Designing an antibody Fv against phosphoribosyl-ATP pyrophosphatase

The target is phosphoribosyl-ATP pyrophosphatase from Streptomyces coelicolor.

Target sequence: MSKKTFEELFTELQHKAANGDPATSRTAELVDKGVHAIGKKVVEEAAEVWMAAEYEGKDAAAEEISQLLYHVQVMMVARGISLDDVYAHL

Starting antibody, with its heavy (HC) and light (LC) chains each numbered sequentially: VH: QVQLVQSGAEVKKPGASVKVSCKAFGYTSLFSIFHWVRQAPGQGLEWVGWIAYLSGRPRYAQKFQGRVTMTRDTSISTAYMELSRLRSDDTAVYYCARSDLLKRPGVMSWGQGTMVTVSS VL: DIQMTQSPSSVSASVGDRVTIACQASQYIDNRLNWYQQRPGKAPQLLIYAASSLHSGVPSRFSGSGSGTDFTLTINSLQPEDFATYYCQQDYLLPFTFGGGTKLEIK

Every structure and outcome here is a computed prediction of the interface, and none comes from a laboratory measurement.

The starting design is the first reference for comparison. Its LC Phe96, in CDR-L3, rests against target Tyr55. Does modelled binding survive LC Phe96Leu intact?

Prediction: No, it weakens. This variant cannot be placed on the target with confidence, so there are no new contacts to inspect and the cause stays open. The reference is unchanged.

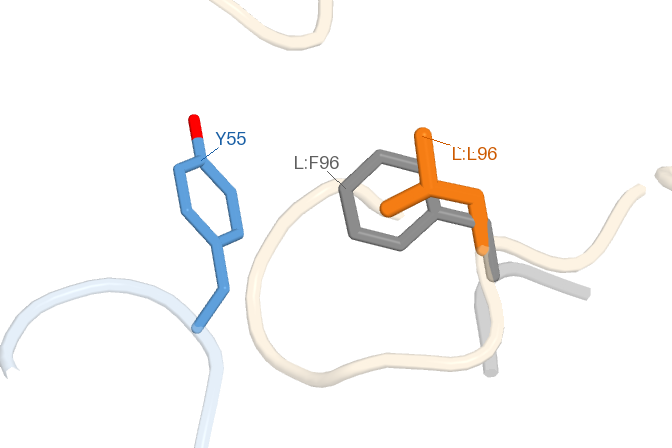
LC Phe96Leu beside target Tyr55, with the old side chain in gray, the new one in orange and the target residue in blue. Here and below, any dashes link polar atoms that lie close in one sampled model; the text follows the consensus of the predictions, so the two can differ.

HC Ser55, in CDR-H2, lies against target Glu48 and forms a hydrogen bond with it. True or false: the HC Ser55Arg variant is expected to bind less tightly than the reference.

Prediction: True, it binds less tightly. Again no reliable arrangement of the complex emerges. Arginine might seem a natural partner for glutamate, but its long side chain may not fit where a small hydroxyl makes a close hydrogen bond. Serine stays.

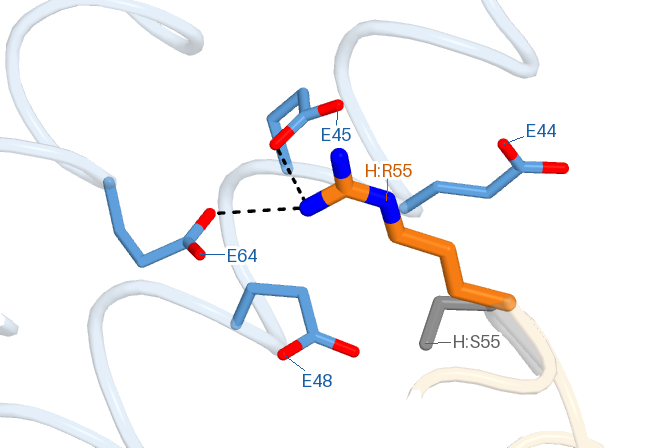
HC Ser55Arg with target Glu44, Glu45, Glu48 and Glu64.

LC Asp91, in CDR-L3, only grazes target Tyr55. Is the LC Asp91Leu variant predicted to strengthen or weaken binding?

Prediction: It strengthens binding, and this variant becomes the reference. Leucine also makes only marginal contact with target Tyr55. Elsewhere, HC Pro105 stops packing against that tyrosine, and LC Arg32 against target Glu54, so the contacts do not explain the gain. One possibility is that removing a negative charge helps near such an acidic target surface.

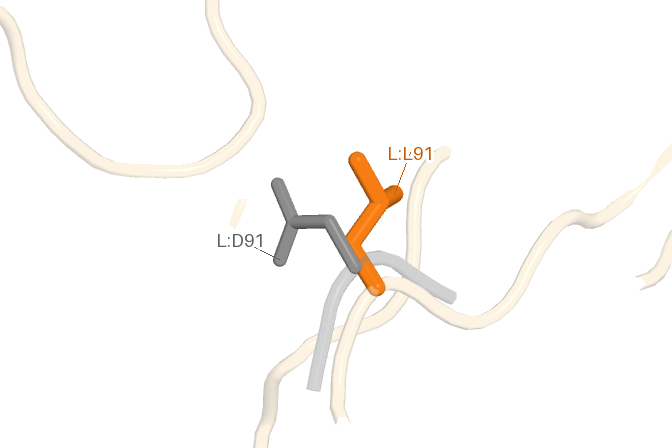
LC Asp91Leu, with no target residue near enough to be drawn.

HC Leu54, in CDR-H2, leans on Val43 and Glu44 in a target helix. Does modelled binding survive HC Leu54Asn intact?

Prediction: Yes, it is essentially intact. Asparagine keeps the contact with target Glu44 and gives up the one with Val43, while HC Phe31 picks up target Trp50. A polar residue of similar size does about as well as leucine, which suggests that the hydrophobic contact with target Val43 contributes little. The reference keeps leucine.

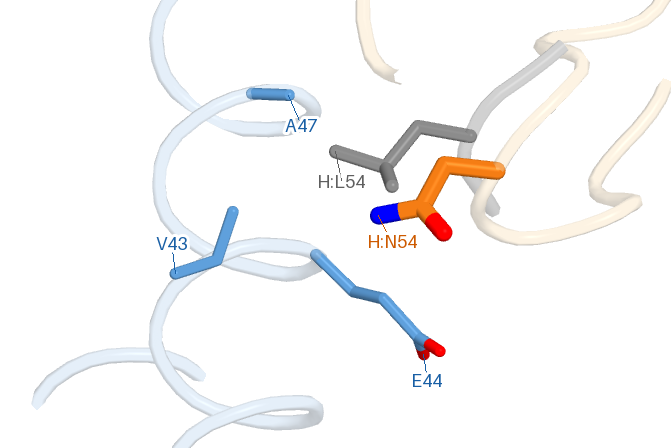
HC Leu54Asn with target Val43, Glu44 and Ala47.

HC Leu54Phe replaces the same leucine, next to target Val43 and Glu44, with an aromatic residue. True or false: this variant is expected to bind less tightly than the reference.

Prediction: True, binding is weaker, and the change is dropped. The ring reaches target Glu44, Ala47, Glu48 and Met51, while HC Phe31 gains packing with target Val43, and HC Arg57 with target Glu64. However, the salt bridges from HC Arg57 to target Glu45 and from HC Arg59 to target Glu64 disappear, as does the packing of LC Leu93 against target Glu56. The bulky ring may shift the antibody into a poorer overall fit, even as it touches more of the target.

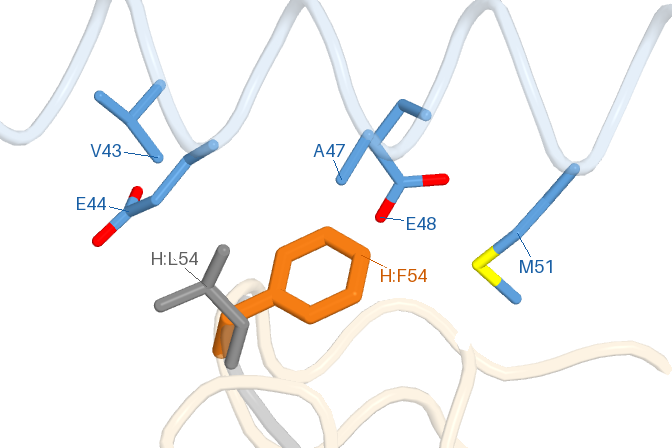
HC Leu54Phe with target Val43, Glu44, Ala47, Glu48 and Met51.

HC Arg104 sits in CDR-H3 and has no lasting contact with the target. Is the charge reversal HC Arg104Glu predicted to strengthen or weaken binding?

Prediction: Neither; binding stays about the same. Glutamate finds no regular partner either. LC Leu94 gains packing against target Tyr55, and HC Arg59 loses its salt bridge to target Glu64. Charge at this position probably matters little because the side chain does not engage the target. The reference stands.

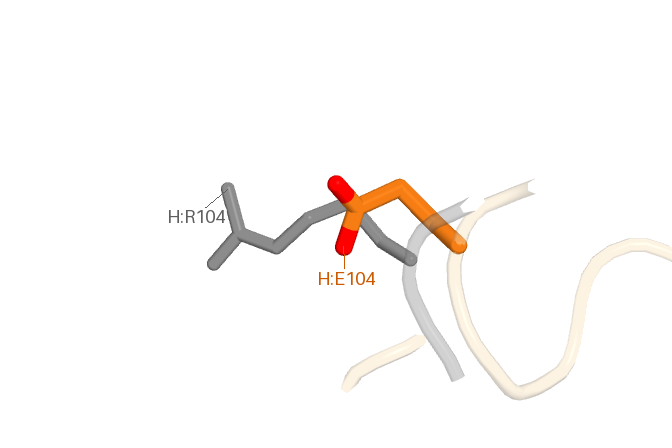
HC Arg104Glu, with no target residue within drawing range.

HC Arg57, in CDR-H2, forms salt bridges with target Glu45 and Glu64 and lies along target Glu48. Does modelled binding survive HC Arg57Asn intact?

Prediction: Not quite, it weakens slightly. Asparagine cannot form the salt bridges, but it still touches target Glu48 and adds a hydrogen bond to it. That bond may partly make up for the lost charge attraction, which would account for the small penalty. Arginine is retained.

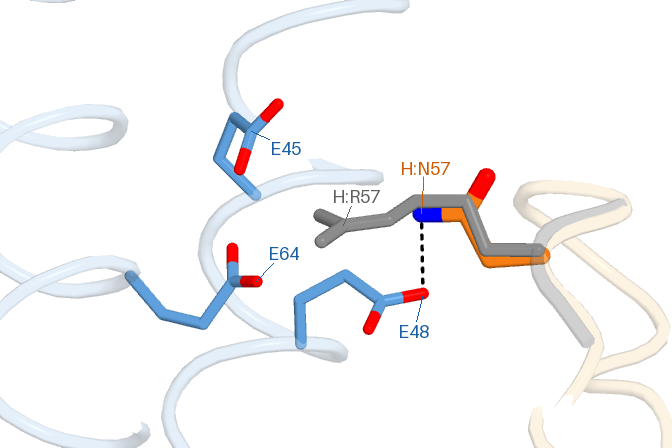
HC Arg57Asn with target Glu45, Glu48 and Glu64.

HC Leu54Ala shortens the side chain that meets target Val43 and Glu44 to a methyl group. True or false: this variant is expected to bind less tightly than the reference.

Prediction: False; binding is roughly equal, and the reference stays. Alanine just brushes target Glu44. The salt bridges from HC Arg57 to target Glu45 and from HC Arg59 to target Glu64 vanish here too, so their loss alone is unlikely to explain the phenylalanine result. With leucine, asparagine and alanine performing alike, HC position 54 seems mainly to have a size limit.

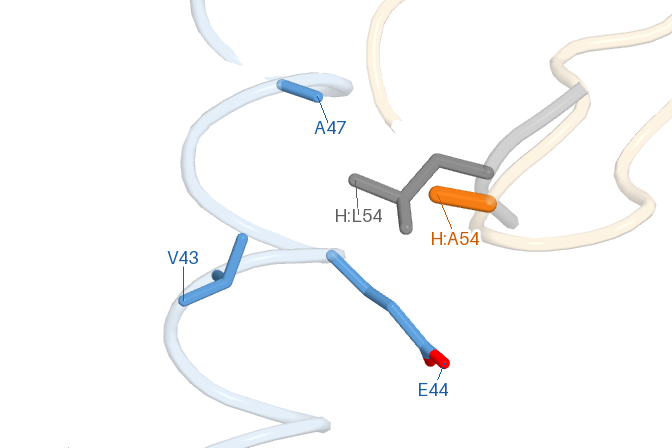
HC Leu54Ala with target Val43, Glu44 and Ala47.

LC Leu93, in CDR-L3, sits against Glu56 in a target loop. Is the LC Leu93Lys variant predicted to strengthen or weaken binding?

Prediction: It weakens binding, so leucine remains. Lysine forms no salt bridge with target Glu56, loses the packing there and only skims target Tyr55. Added packing of HC Phe31, LC Arg32 and LC Leu94 against target Val43, Glu54 and Tyr55, respectively, does not compensate. Glutamate has a nonpolar stretch as well as a charged tip, and leucine may suit that stretch better than a flexible lysine does.

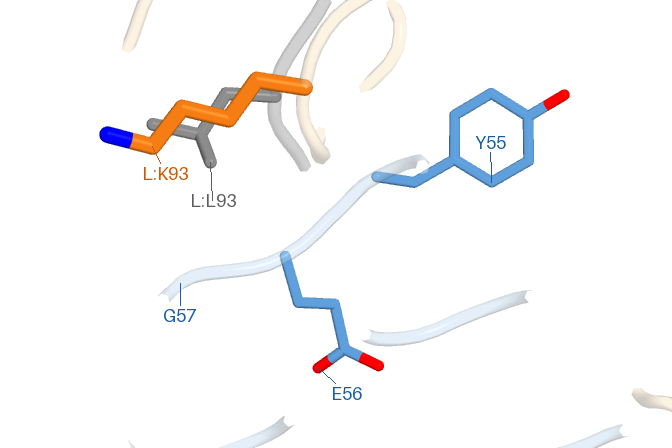
LC Leu93Lys with target Tyr55, Glu56 and Gly57.

HC Tyr53 belongs to CDR-H2 and makes no consistent target contact. Does modelled binding survive HC Tyr53His intact?

Prediction: Yes, it is about unchanged. Histidine likewise has no settled contact, although LC Arg32 regains its packing against target Glu54. Exchanging the rings probably has little effect because neither takes a direct part in the interface. The change is not carried forward.

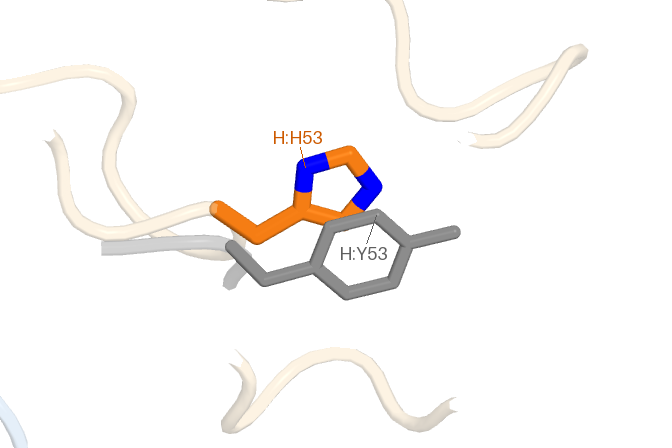
HC Tyr53His, with no target residue close enough to show.

HC Ala52, also in CDR-H2, touches target Met51. True or false: the HC Ala52Phe variant is expected to bind less tightly than the reference.

Prediction: False; it binds more tightly. Phenylalanine keeps the contact with target Met51 and extends to target Ala47, while HC Leu54 lets go of target Val43. The ring likely covers a nonpolar patch of the helix that alanine is too short to span. The new reference carries both HC Ala52Phe and LC Asp91Leu.

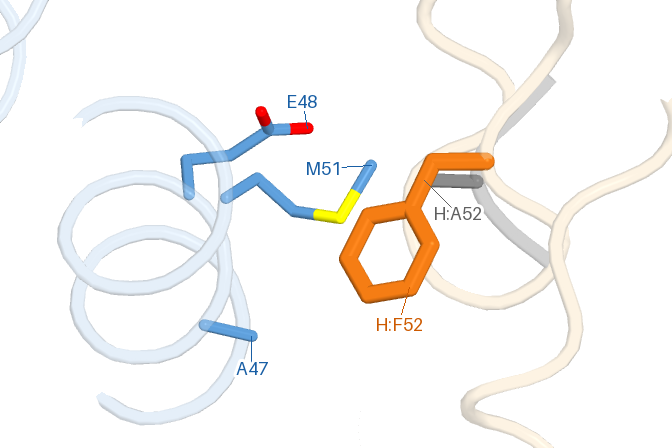
HC Ala52Phe with target Ala47, Glu48 and Met51.

HC Phe52 now lies over target Ala47 and Met51. Is the HC Phe52Ser variant predicted to strengthen or weaken binding?

Prediction: It weakens binding. Serine reaches only target Met51, and HC Ile33 loses its contact with that methionine. HC Leu54 returns to target Val43, HC Leu101 meets target Ala47, and HC Arg59 forms a salt bridge with target Glu48, but these gains are not enough. Both alanine and serine fall short of phenylalanine, which supports the idea that this site rewards a large nonpolar surface. Phenylalanine stays.

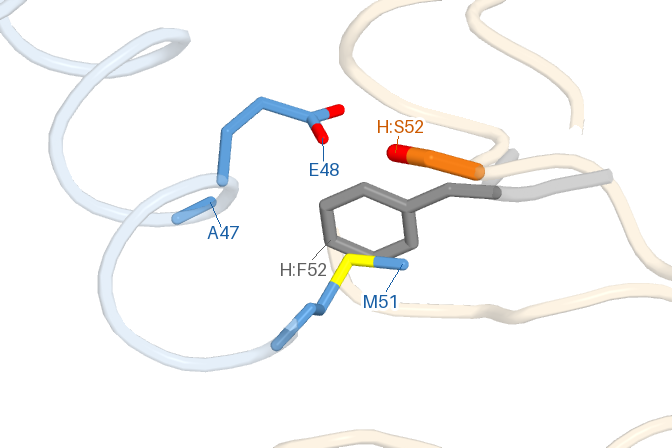
HC Phe52Ser with target Ala47, Glu48 and Met51.

In the current reference, HC Ser55 still touches target Glu48 and hydrogen bonds to it. Does modelled binding survive HC Ser55Lys intact?

Prediction: No, it weakens greatly, and serine is kept. Lysine stays against target Glu48 and gains a salt bridge to target Glu45, but it loses the hydrogen bond and brings its positive charge near target Lys41. HC Arg57 also stops packing against target Glu48, and HC Arg59 loses its bridge to target Glu64, though LC Arg32 gains packing with target Glu54. Since arginine fares poorly too, long cationic side chains here probably disturb a closely fitted polar network.

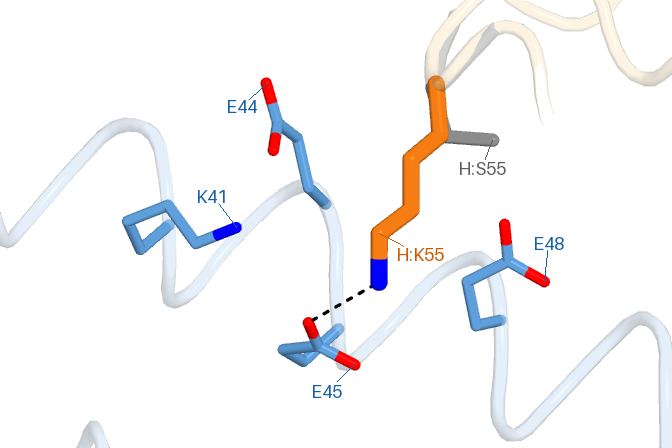
HC Ser55Lys with target Lys41, Glu44, Glu45 and Glu48.

HC Leu101, in CDR-H3, nestles against target Trp50 and Met51. True or false: the HC Leu101Val variant is expected to bind less tightly than the reference.

Prediction: True, it binds far less tightly, so leucine stays. Valine touches the same target residues. HC Ile33 loses target Met51, while HC Phe31 gains target Trp50 and HC Leu54 gains target Val43. These shifts hardly explain so large a drop. Valine is shorter and branches closer to the backbone, so it may reach the same partners while filling the space between them poorly.

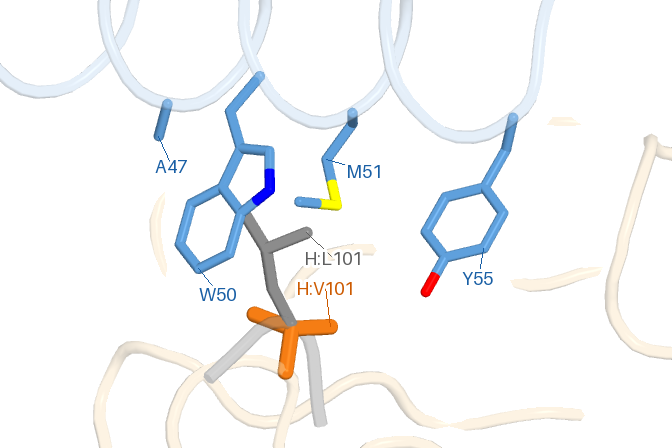
HC Leu101Val with target Ala47, Trp50, Met51 and Tyr55.

LC Phe96 still rests against target Tyr55, now in a reference carrying LC Asp91Leu and HC Ala52Phe. Is LC Phe96Leu predicted to strengthen or weaken binding here?

Prediction: It strengthens binding slightly, and this variant becomes the reference. Leucine makes only faint contact with target Tyr55, while LC Leu94 gains packing against it. The same change is unfavorable in the starting design, so its effect appears to depend on the surrounding sequence. LC Leu91 may alter how their shared loop settles, but no variant separates its influence from that of HC Phe52.

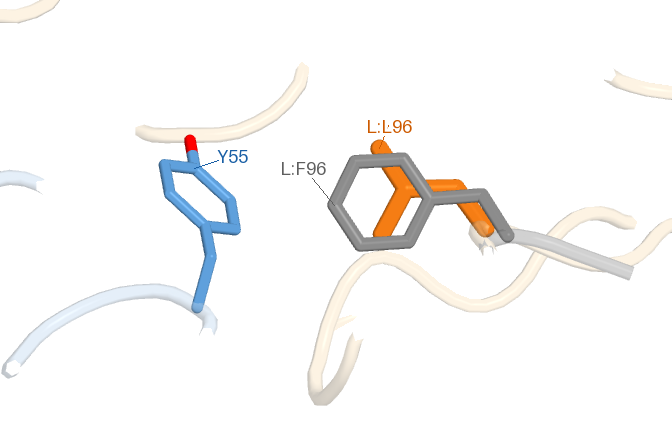
LC Phe96Leu with target Tyr55.

This last variant is the best design overall. It combines HC Ala52Phe with LC Asp91Leu/Phe96Leu and is predicted to bind far better than the starting design, with moderate confidence in the modelled interface.

Final sequence: VH: QVQLVQSGAEVKKPGASVKVSCKAFGYTSLFSIFHWVRQAPGQGLEWVGWIFYLSGRPRYAQKFQGRVTMTRDTSISTAYMELSRLRSDDTAVYYCARSDLLKRPGVMSWGQGTMVTVSS VL: DIQMTQSPSSVSASVGDRVTIACQASQYIDNRLNWYQQRPGKAPQLLIYAASSLHSGVPSRFSGSGSGTDFTLTINSLQPEDFATYYCQQLYLLPLTFGGGTKLEIK

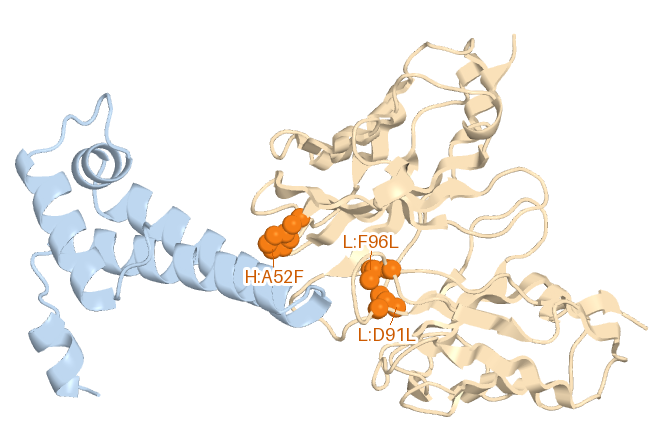
The whole final complex, with the target in pale blue, the antibody in pale orange, and the side chains from HC Ala52Phe and LC Asp91Leu/Phe96Leu as orange spheres.

Against this target, the predictions favor close hydrophobic coverage of its helical Ala47, Trp50 and Met51. A large aromatic ring suits HC position 52, and leucine does far better than valine at HC position 101. HC Ile33, HC Trp50 and HC Leu102 complete that surface in the model, although no variant tests them.

Along the target's acidic border, the predictions favor a small hydrogen-bonding serine at HC position 55, facing target Glu48, and more mildly an arginine at HC position 57, which ends up paired with target Glu48 and Glu64. Leucine is preferred to lysine at LC position 93, against target Glu56. HC Arg59 and LC Arg32 form salt bridges with target Glu56 and Glu54, respectively, and LC Leu94 makes a backbone hydrogen bond with target Tyr55, though these positions are also untested. Near that tyrosine, leucine is favored over aspartate at LC position 91, and slightly over phenylalanine at LC position 96 once the other retained changes are present.

The predictions argue against long positive side chains at HC position 55, a bulky ring at HC position 54, and smaller side chains in place of HC Phe52 or HC Leu101. Although the site is rich in glutamate, each newly introduced lysine or arginine lowers predicted binding, so a side chain's fit appears to be a better guide than its charge alone.